The target is a response regulator receiver from Alphaproteobacteria.

Target sequence: MPKKVMIVEDNELNMKLFRDLVEVSGYETVLTRSGLNVLELAREHKPNLILMDIQLPEISGLDITKQLKADRSLCSIPVIAVTAFAMKGDEEQMRQGGCEDYMSKPISITHFTSIIKRFLE

Starting binder: DFLDKASEFIFKLNENISDPKIFERVLKAFDKFASKNDGRGKKFRKAIKKARKNSDDPQDLIDVLLEFLIGLLKEKKKKKKKKKKKKR

Predicted structure:
């Protein structure tokens, strides 16, 4: 069965790009524009990787990541943070929140493709 | 890499979709970048011109550019598959 990548992103353009990049790479996608449904969708679809936009409306992607890592059935799913800020200390904050890696916006297609392959292959 | 730079320009266009002066400035920079590249740049310039002729909506332009970018990625992956098959 092809591996699944869950994409949590509220911006339509970003979502289209991430979905198409993941699918071009040979993986299936599970899409959500709301952080509020992430745990439910992860339980239902059991993705092999989650791309988590940290700057979501109404809820922090880091808080959602902490919830995922506190759940015994979901904590093994790697989470890659996607963020507009790549300042000193941001990487450490994301790692302490449970993120296995991160990508800064604007997204490098080469970097994006390399990261998802590292976690799925 | 051309694809990485093209995606950066598309994101910048989207970030400035509500400011026509900045949007046009980014679009001109994208056009200049595309003019200095190979045939892929020429194809992007044609897509920009055609999309603007067909619609005044900046969202439509962004959609066309994104579809074109993804098409180039699919062509690149298809060429790599053909090379692997010929090795066998």
């Amino acid at each position: 069965m092809p591996k699944k990548v869950m994409i949590v992103e509220d911006n339509e353009l970003n979502m289209k790009l991430f979905r198409d990049l993941v699918e071009v790479s040979g993986y299936e996608t599970v899409l959500t524009r709301s952080g509020l449904n992430v745990l439910e969708l992860a339980r239902e679809h059991k993705p092999n990787l989650i791309l988590m936009d940290i700057q979501l409306p109404e809820i922090s992607g880091l808080d959602i990541t902490k919830q995922l890592k506190a759940d015994r059935s979901l904590c093994s799913i790697p989470v890659i943070a996607v963020t507009a800020f790549a300042m000193k200390g941001d990487e450490e904050q994301m790692r302490q929140g449970g993120c296995e890696d991160y990508m800064s916006k604007p997204i490098s297609i080469t970097h994006f493709t390399s990261i998802i392959k590292r976690f799925l292959e | 890499d051309f694809l990485d730079k093209a995606s950066e320009f598309i994101f910048k266009l989207n970030e400035n979709i509500s400011d026509p002066k900045i949007f046009e400035r980014v679009l001109k920079a994208f056009d200049k970048f595309a003019s200095k590249n190979d045939g892929r740049g020429k194809k992007f310039r044609k897509a920009i011109k055609k999309a603007r002729k067909n619609s005044d909506d900046p969202q439509d332009l962004i959609d066309v550019l994104l579809e074109f970018l993804i098409g180039l990625l699919k062509e690149k992956k298809k060429k790599k598959k053909k090379k692997k098959k010929k090795k066998r």

All structures and binding outcomes here are computed predictions, not measurements.

Q: Does F11Q strengthen or weaken the predicted complex?

A: It strengthens it greatly and becomes the incumbent. Phe11, in the binder's first helix, lies against target Leu13, Asn14, Leu17 and Pro106. Glutamine keeps the Leu17 and Pro106 contacts and hydrogen-bonds to the backbone of target Ile107, probably satisfying a polar group that the ring cannot.

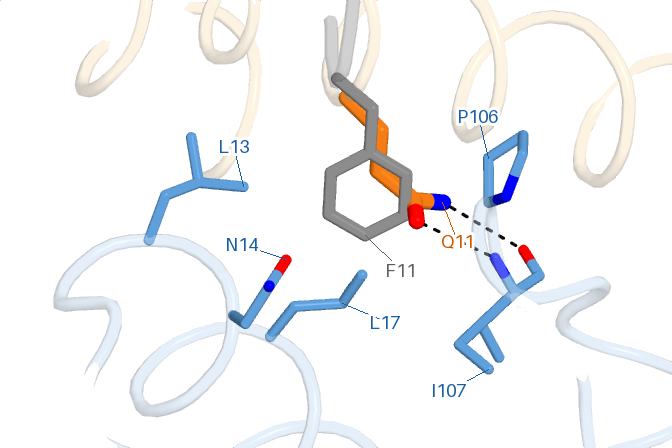
F11Q near target Leu13, Asn14, Leu17, Pro106 and Ile107, with the old side chain gray, the new one orange and target residues blue. The close-ups each come from a single predicted structure, whose polar contacts are dashed; the text goes by what most predictions agree on, which may be fewer bonds.

Q: Is the effect of D4G+I70F on predicted affinity positive, negative or null?

A: Strongly negative. Binder Asp4 hydrogen-bonds to target Thr110 and the backbone of Ile109 and Thr110, while Ile70, in the fourth helix, meets target Asp20. With glycine and phenylalanine there, the binder cannot be placed reliably, and either substitution could be responsible.

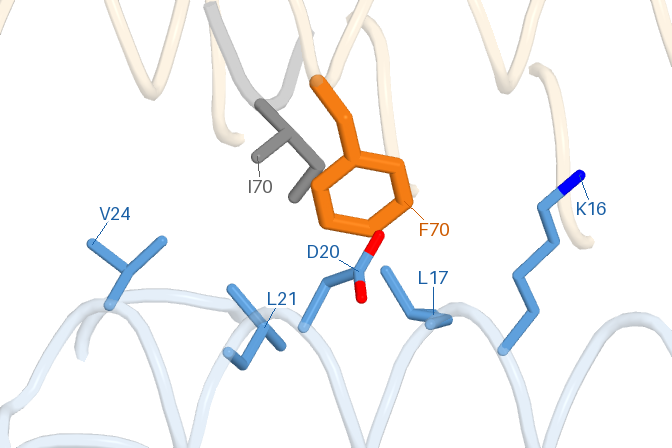
I70F near target Leu17, Asp20, Leu21 and Val24.

Q: After E8D+L66A, is the binder expected to attach better?

A: No, far less well. Binder Glu8 rests on target Pro106, and Leu66 on target Lys16 and Leu17. Shortening both may remove needed packing, but no trustworthy arrangement emerges to show it.

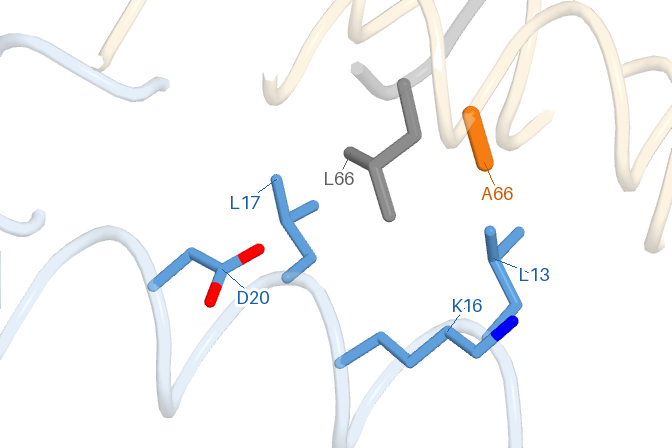
L66A near target Leu13, Lys16, Leu17 and Asp20.

Q: Does S7N strengthen or weaken the modelled complex?

A: It weakens it sharply. Binder Ser7 sits against target Ile109. Asparagine instead hydrogen-bonds to the target's Ile107 backbone, and binder Gln11 loses its own bond there. The two amides appear to compete.

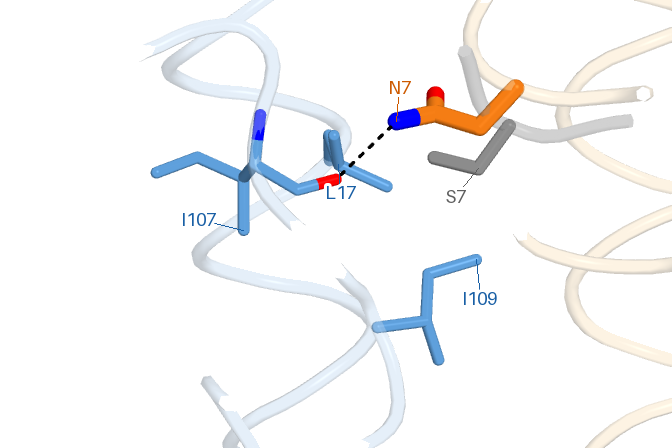
S7N near target Leu17, Ile107 and Ile109.

Q: What is the effect of L3E+D4T on predicted affinity?

A: Strongly negative. Binder position 3 only grazes target Ile109, as either leucine or glutamate. Threonine at 4 loses aspartate's hydrogen bonds to target Ile109 and Thr110, making it the likelier culprit, though this pair cannot prove it.

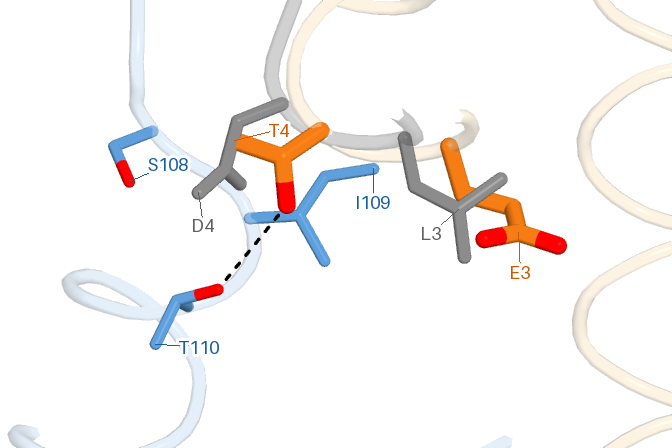
L3E+D4T near target Ser108, Ile109 and Thr110.

Q: Does L73F make the binder attach better in the model?

A: Yes, and it joins the incumbent. Leu73, in the binder's fourth helix, reaches only target Ile109, whereas phenylalanine also meets Leu21, Val24 and Thr113. The larger ring seems to fill this mostly nonpolar patch, outweighing the contacts that binder Asp63 and Lys77 lose.

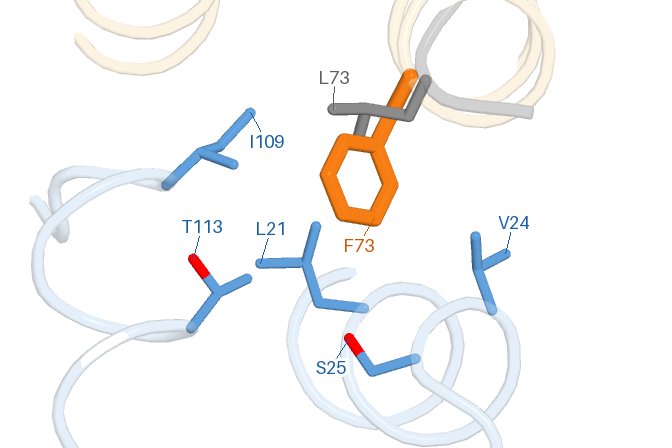
L73F near target Leu21, Val24, Ile109 and Thr113.

Q: Does I70V strengthen or weaken the predicted complex?

A: It weakens it. Valine still meets target Asp20, but binder Ile62 loses touch with target Leu13. Removing a methyl group may subtly change how the helix sits.

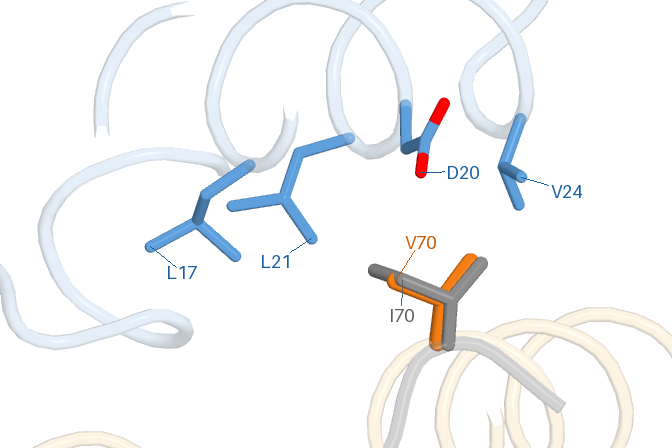
I70V near target Leu17, Asp20, Leu21 and Val24.

Q: Is the computed effect of E8D alone on affinity positive, negative or null?

A: Strongly negative. One methylene shorter than glutamate, aspartate hardly reaches target Pro106. The charge is unchanged, so length probably matters, and this substitution could account for much of the earlier loss with E8D+L66A.

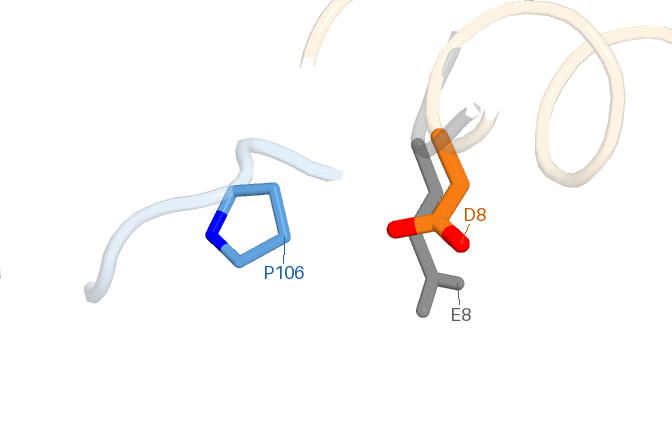
E8D near target Pro106.

Q: After I70M, is the binder expected to attach better?

A: No, less well. Methionine keeps isoleucine's contact with target Asp20 and adds Leu21, so the contacts do not explain the drop. With valine also worse, the site may prefer isoleucine's particular size and shape.

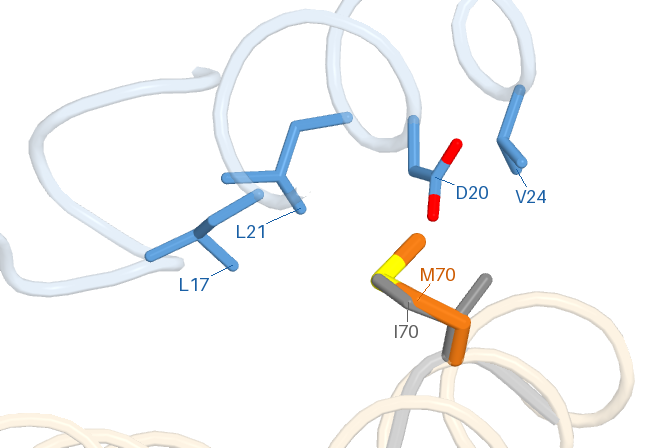
I70M near target Leu17, Asp20, Leu21 and Val24.

Q: Does K12Q strengthen or weaken the modelled complex?

A: Neither, so the incumbent stays. Binder Lys12 only brushes target Pro106, and glutamine makes no lasting contact. There seems to be little to lose here.

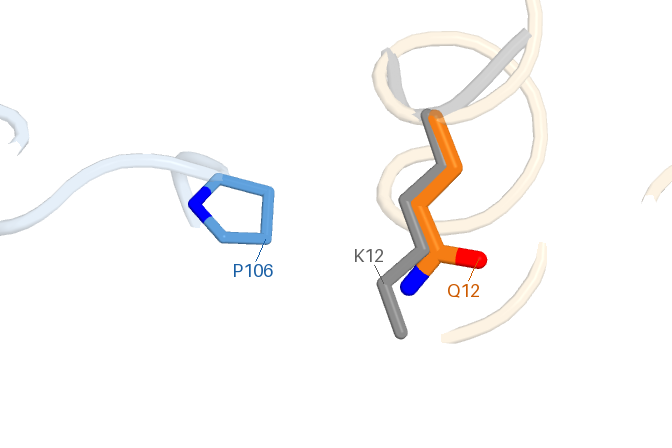
K12Q near target Pro106.

Q: What is the effect of L66I on predicted affinity?

A: Positive, and it is carried forward. Isoleucine retains leucine's contacts with target Lys16 and Leu17 and adds Leu13. Binder Gln59 also reaches target Leu13, and binder Asn14 gains a hydrogen bond to the target's own Asn14. Branching nearer the backbone apparently gives a closer fit.

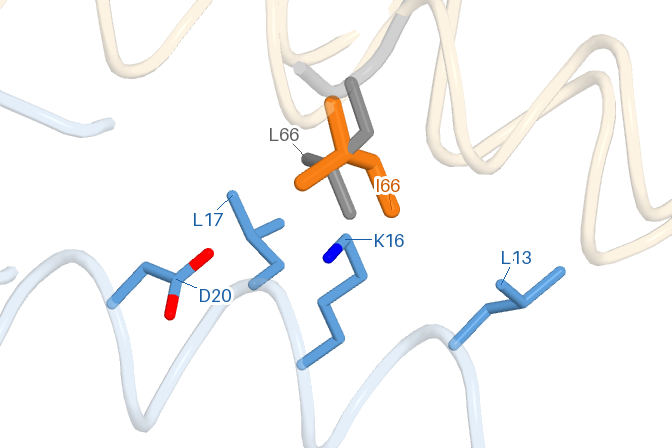
L66I near target Leu13, Lys16, Leu17 and Asp20.

Q: Does I62L make the binder attach better in the model?

A: No, less well. Either residue touches target Leu13, but with leucine the contacts just gained by binder Asn14, Gln59 and Asp63 disappear. Isoleucine's shape may help seat the surrounding side chains.

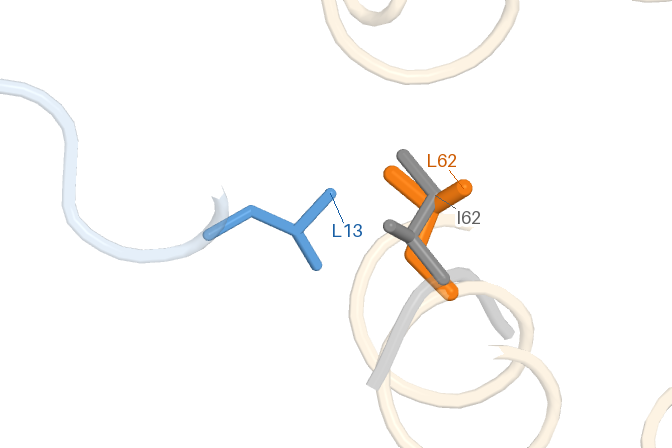
I62L near target Leu13.

Q: Does D4S strengthen or weaken the predicted complex?

A: It weakens it greatly. Serine keeps a hydrogen bond to target Thr110 but loses those to Ser108 and the Ile109 and Thr110 backbone. This is where a target helix begins, and aspartate's carboxylate probably suits its exposed backbone NH groups better than glycine, threonine or serine can.

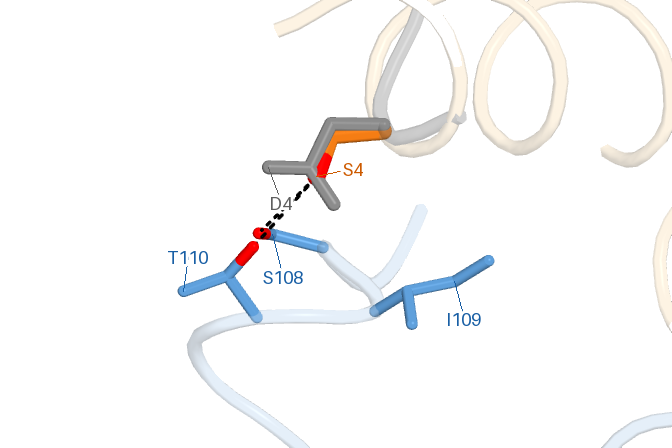
D4S near target Ser108, Ile109 and Thr110.

Q: Is the effect of Q59F+E67D on predicted affinity positive, negative or null?

A: Positive, and both enter the incumbent. Phenylalanine at binder position 59 adds target Glu12 to glutamine's Leu13 contact. Aspartate at 67 keeps glutamate's salt bridge to target Lys16, but loses the packing against it and lies near the like-charged target Asp20. The ring's broader coverage is a plausible benefit, but neither substitution is tested alone.

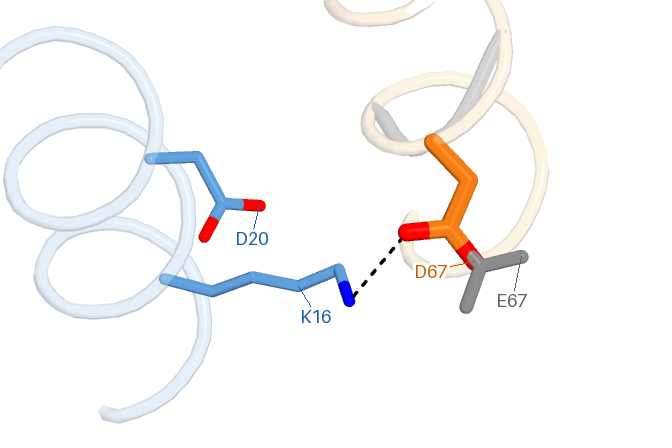
E67D near target Lys16 and Asp20.

Q: After I66D, is the binder expected to attach better?

A: No, less well. Isoleucine nestles among target Leu13, Lys16 and Leu17, while aspartate only skims the leucines. Binder Ser7 and Leu69 also lose target Ile109. A short, charged side chain seems ill suited to this greasy surface.

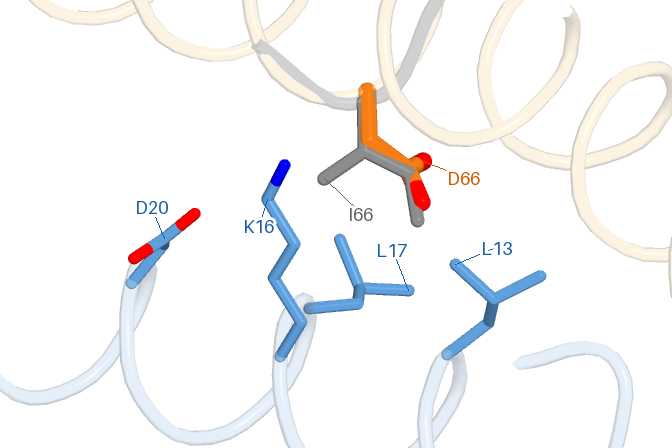
I66D near target Leu13, Lys16, Leu17 and Asp20.

Q: Does D63K strengthen or weaken the modelled complex?

A: Neither, and the incumbent stands. Lysine gives up aspartate's salt bridge to target Lys16 but still lies against that residue. The bridge appears dispensable, perhaps because binder Asp67 also pairs with Lys16.

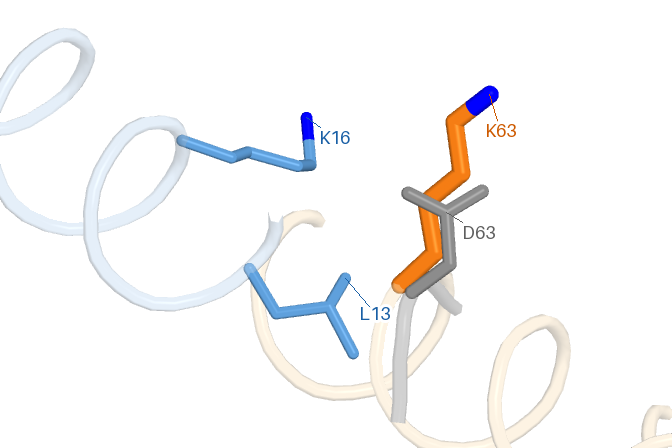
D63K near target Leu13 and Lys16.

Q: What is the effect of D1N+K5D on predicted affinity?

A: Essentially null, so neither is kept. Binder Asp1 scarcely meets target Thr110, whereas asparagine hydrogen-bonds to it. Position 5 has no persistent target contact either way. A bond from the chain's possibly mobile tip may be worth little.

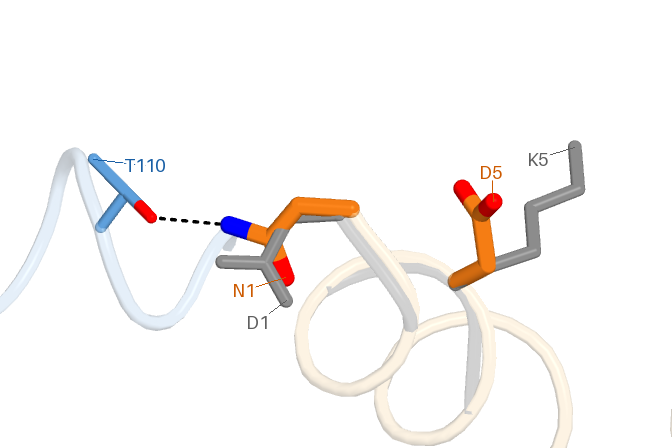
D1N+K5D near target Thr110.

Q: Does K79A make the binder attach better in the model?

A: No, about as before, and it is not kept. Neither lysine nor alanine engages the target from this spot in the binder's fourth helix, which probably explains the indifference.

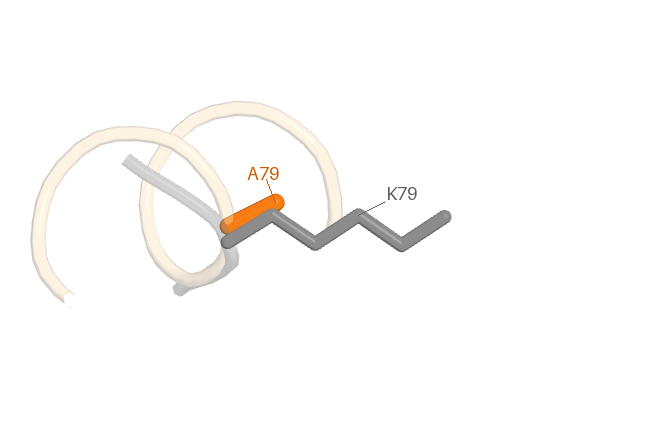
K79A, with no target residue close enough to be drawn.

The best design carries F11Q+Q59F+L66I+E67D+L73F. It is predicted to bind far better than the starting design, with a confidently modelled interface.

Final binder: DFLDKASEFIQKLNENISDPKIFERVLKAFDKFASKNDGRGKKFRKAIKKARKNSDDPFDLIDVLIDFLIGLFKEKKKKKKKKKKKKR

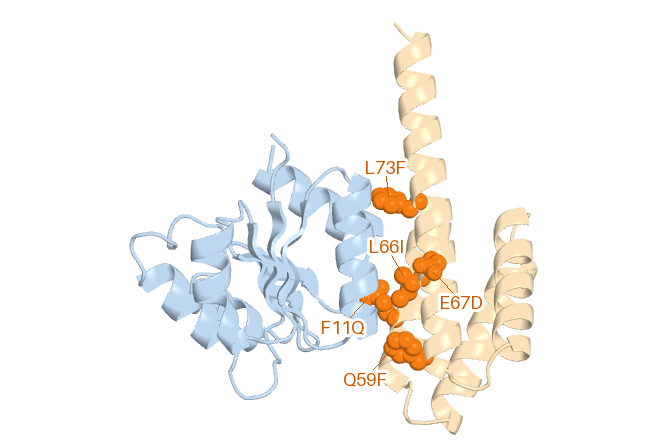
The whole final complex, with the target pale blue, the binder pale orange and side chains that differ from the start as orange spheres.

For this target, the predictions favor a binder that pairs precise hydrogen bonds with well-fitted nonpolar packing. On the binder's first helix, they favor aspartate at 4 for target Ser108, Ile109 and Thr110, a small serine at 7 beside Ile109, glutamate at 8 to reach Pro106, and glutamine at 11 for the Ile107 backbone.

On the binder's fourth helix, they favor isoleucine at 62, 66 and 70, along target Leu13, Lys16, Leu17 and Asp20, and phenylalanine at 73 against Leu21, Val24, Ile109 and Thr113. Phenylalanine at 59 and aspartate at 67 are supported only as a pair. Binder positions 1, 5, 12, 63 and 79 tolerate the substitutions tried.

The predictions argue against replacing the binder's Asp4, putting a competing amide at 7, shortening Glu8 or placing aspartate at 66. Even conservative swaps at 62 and 70 lower predicted affinity, so a nonpolar side chain there also needs a matching shape.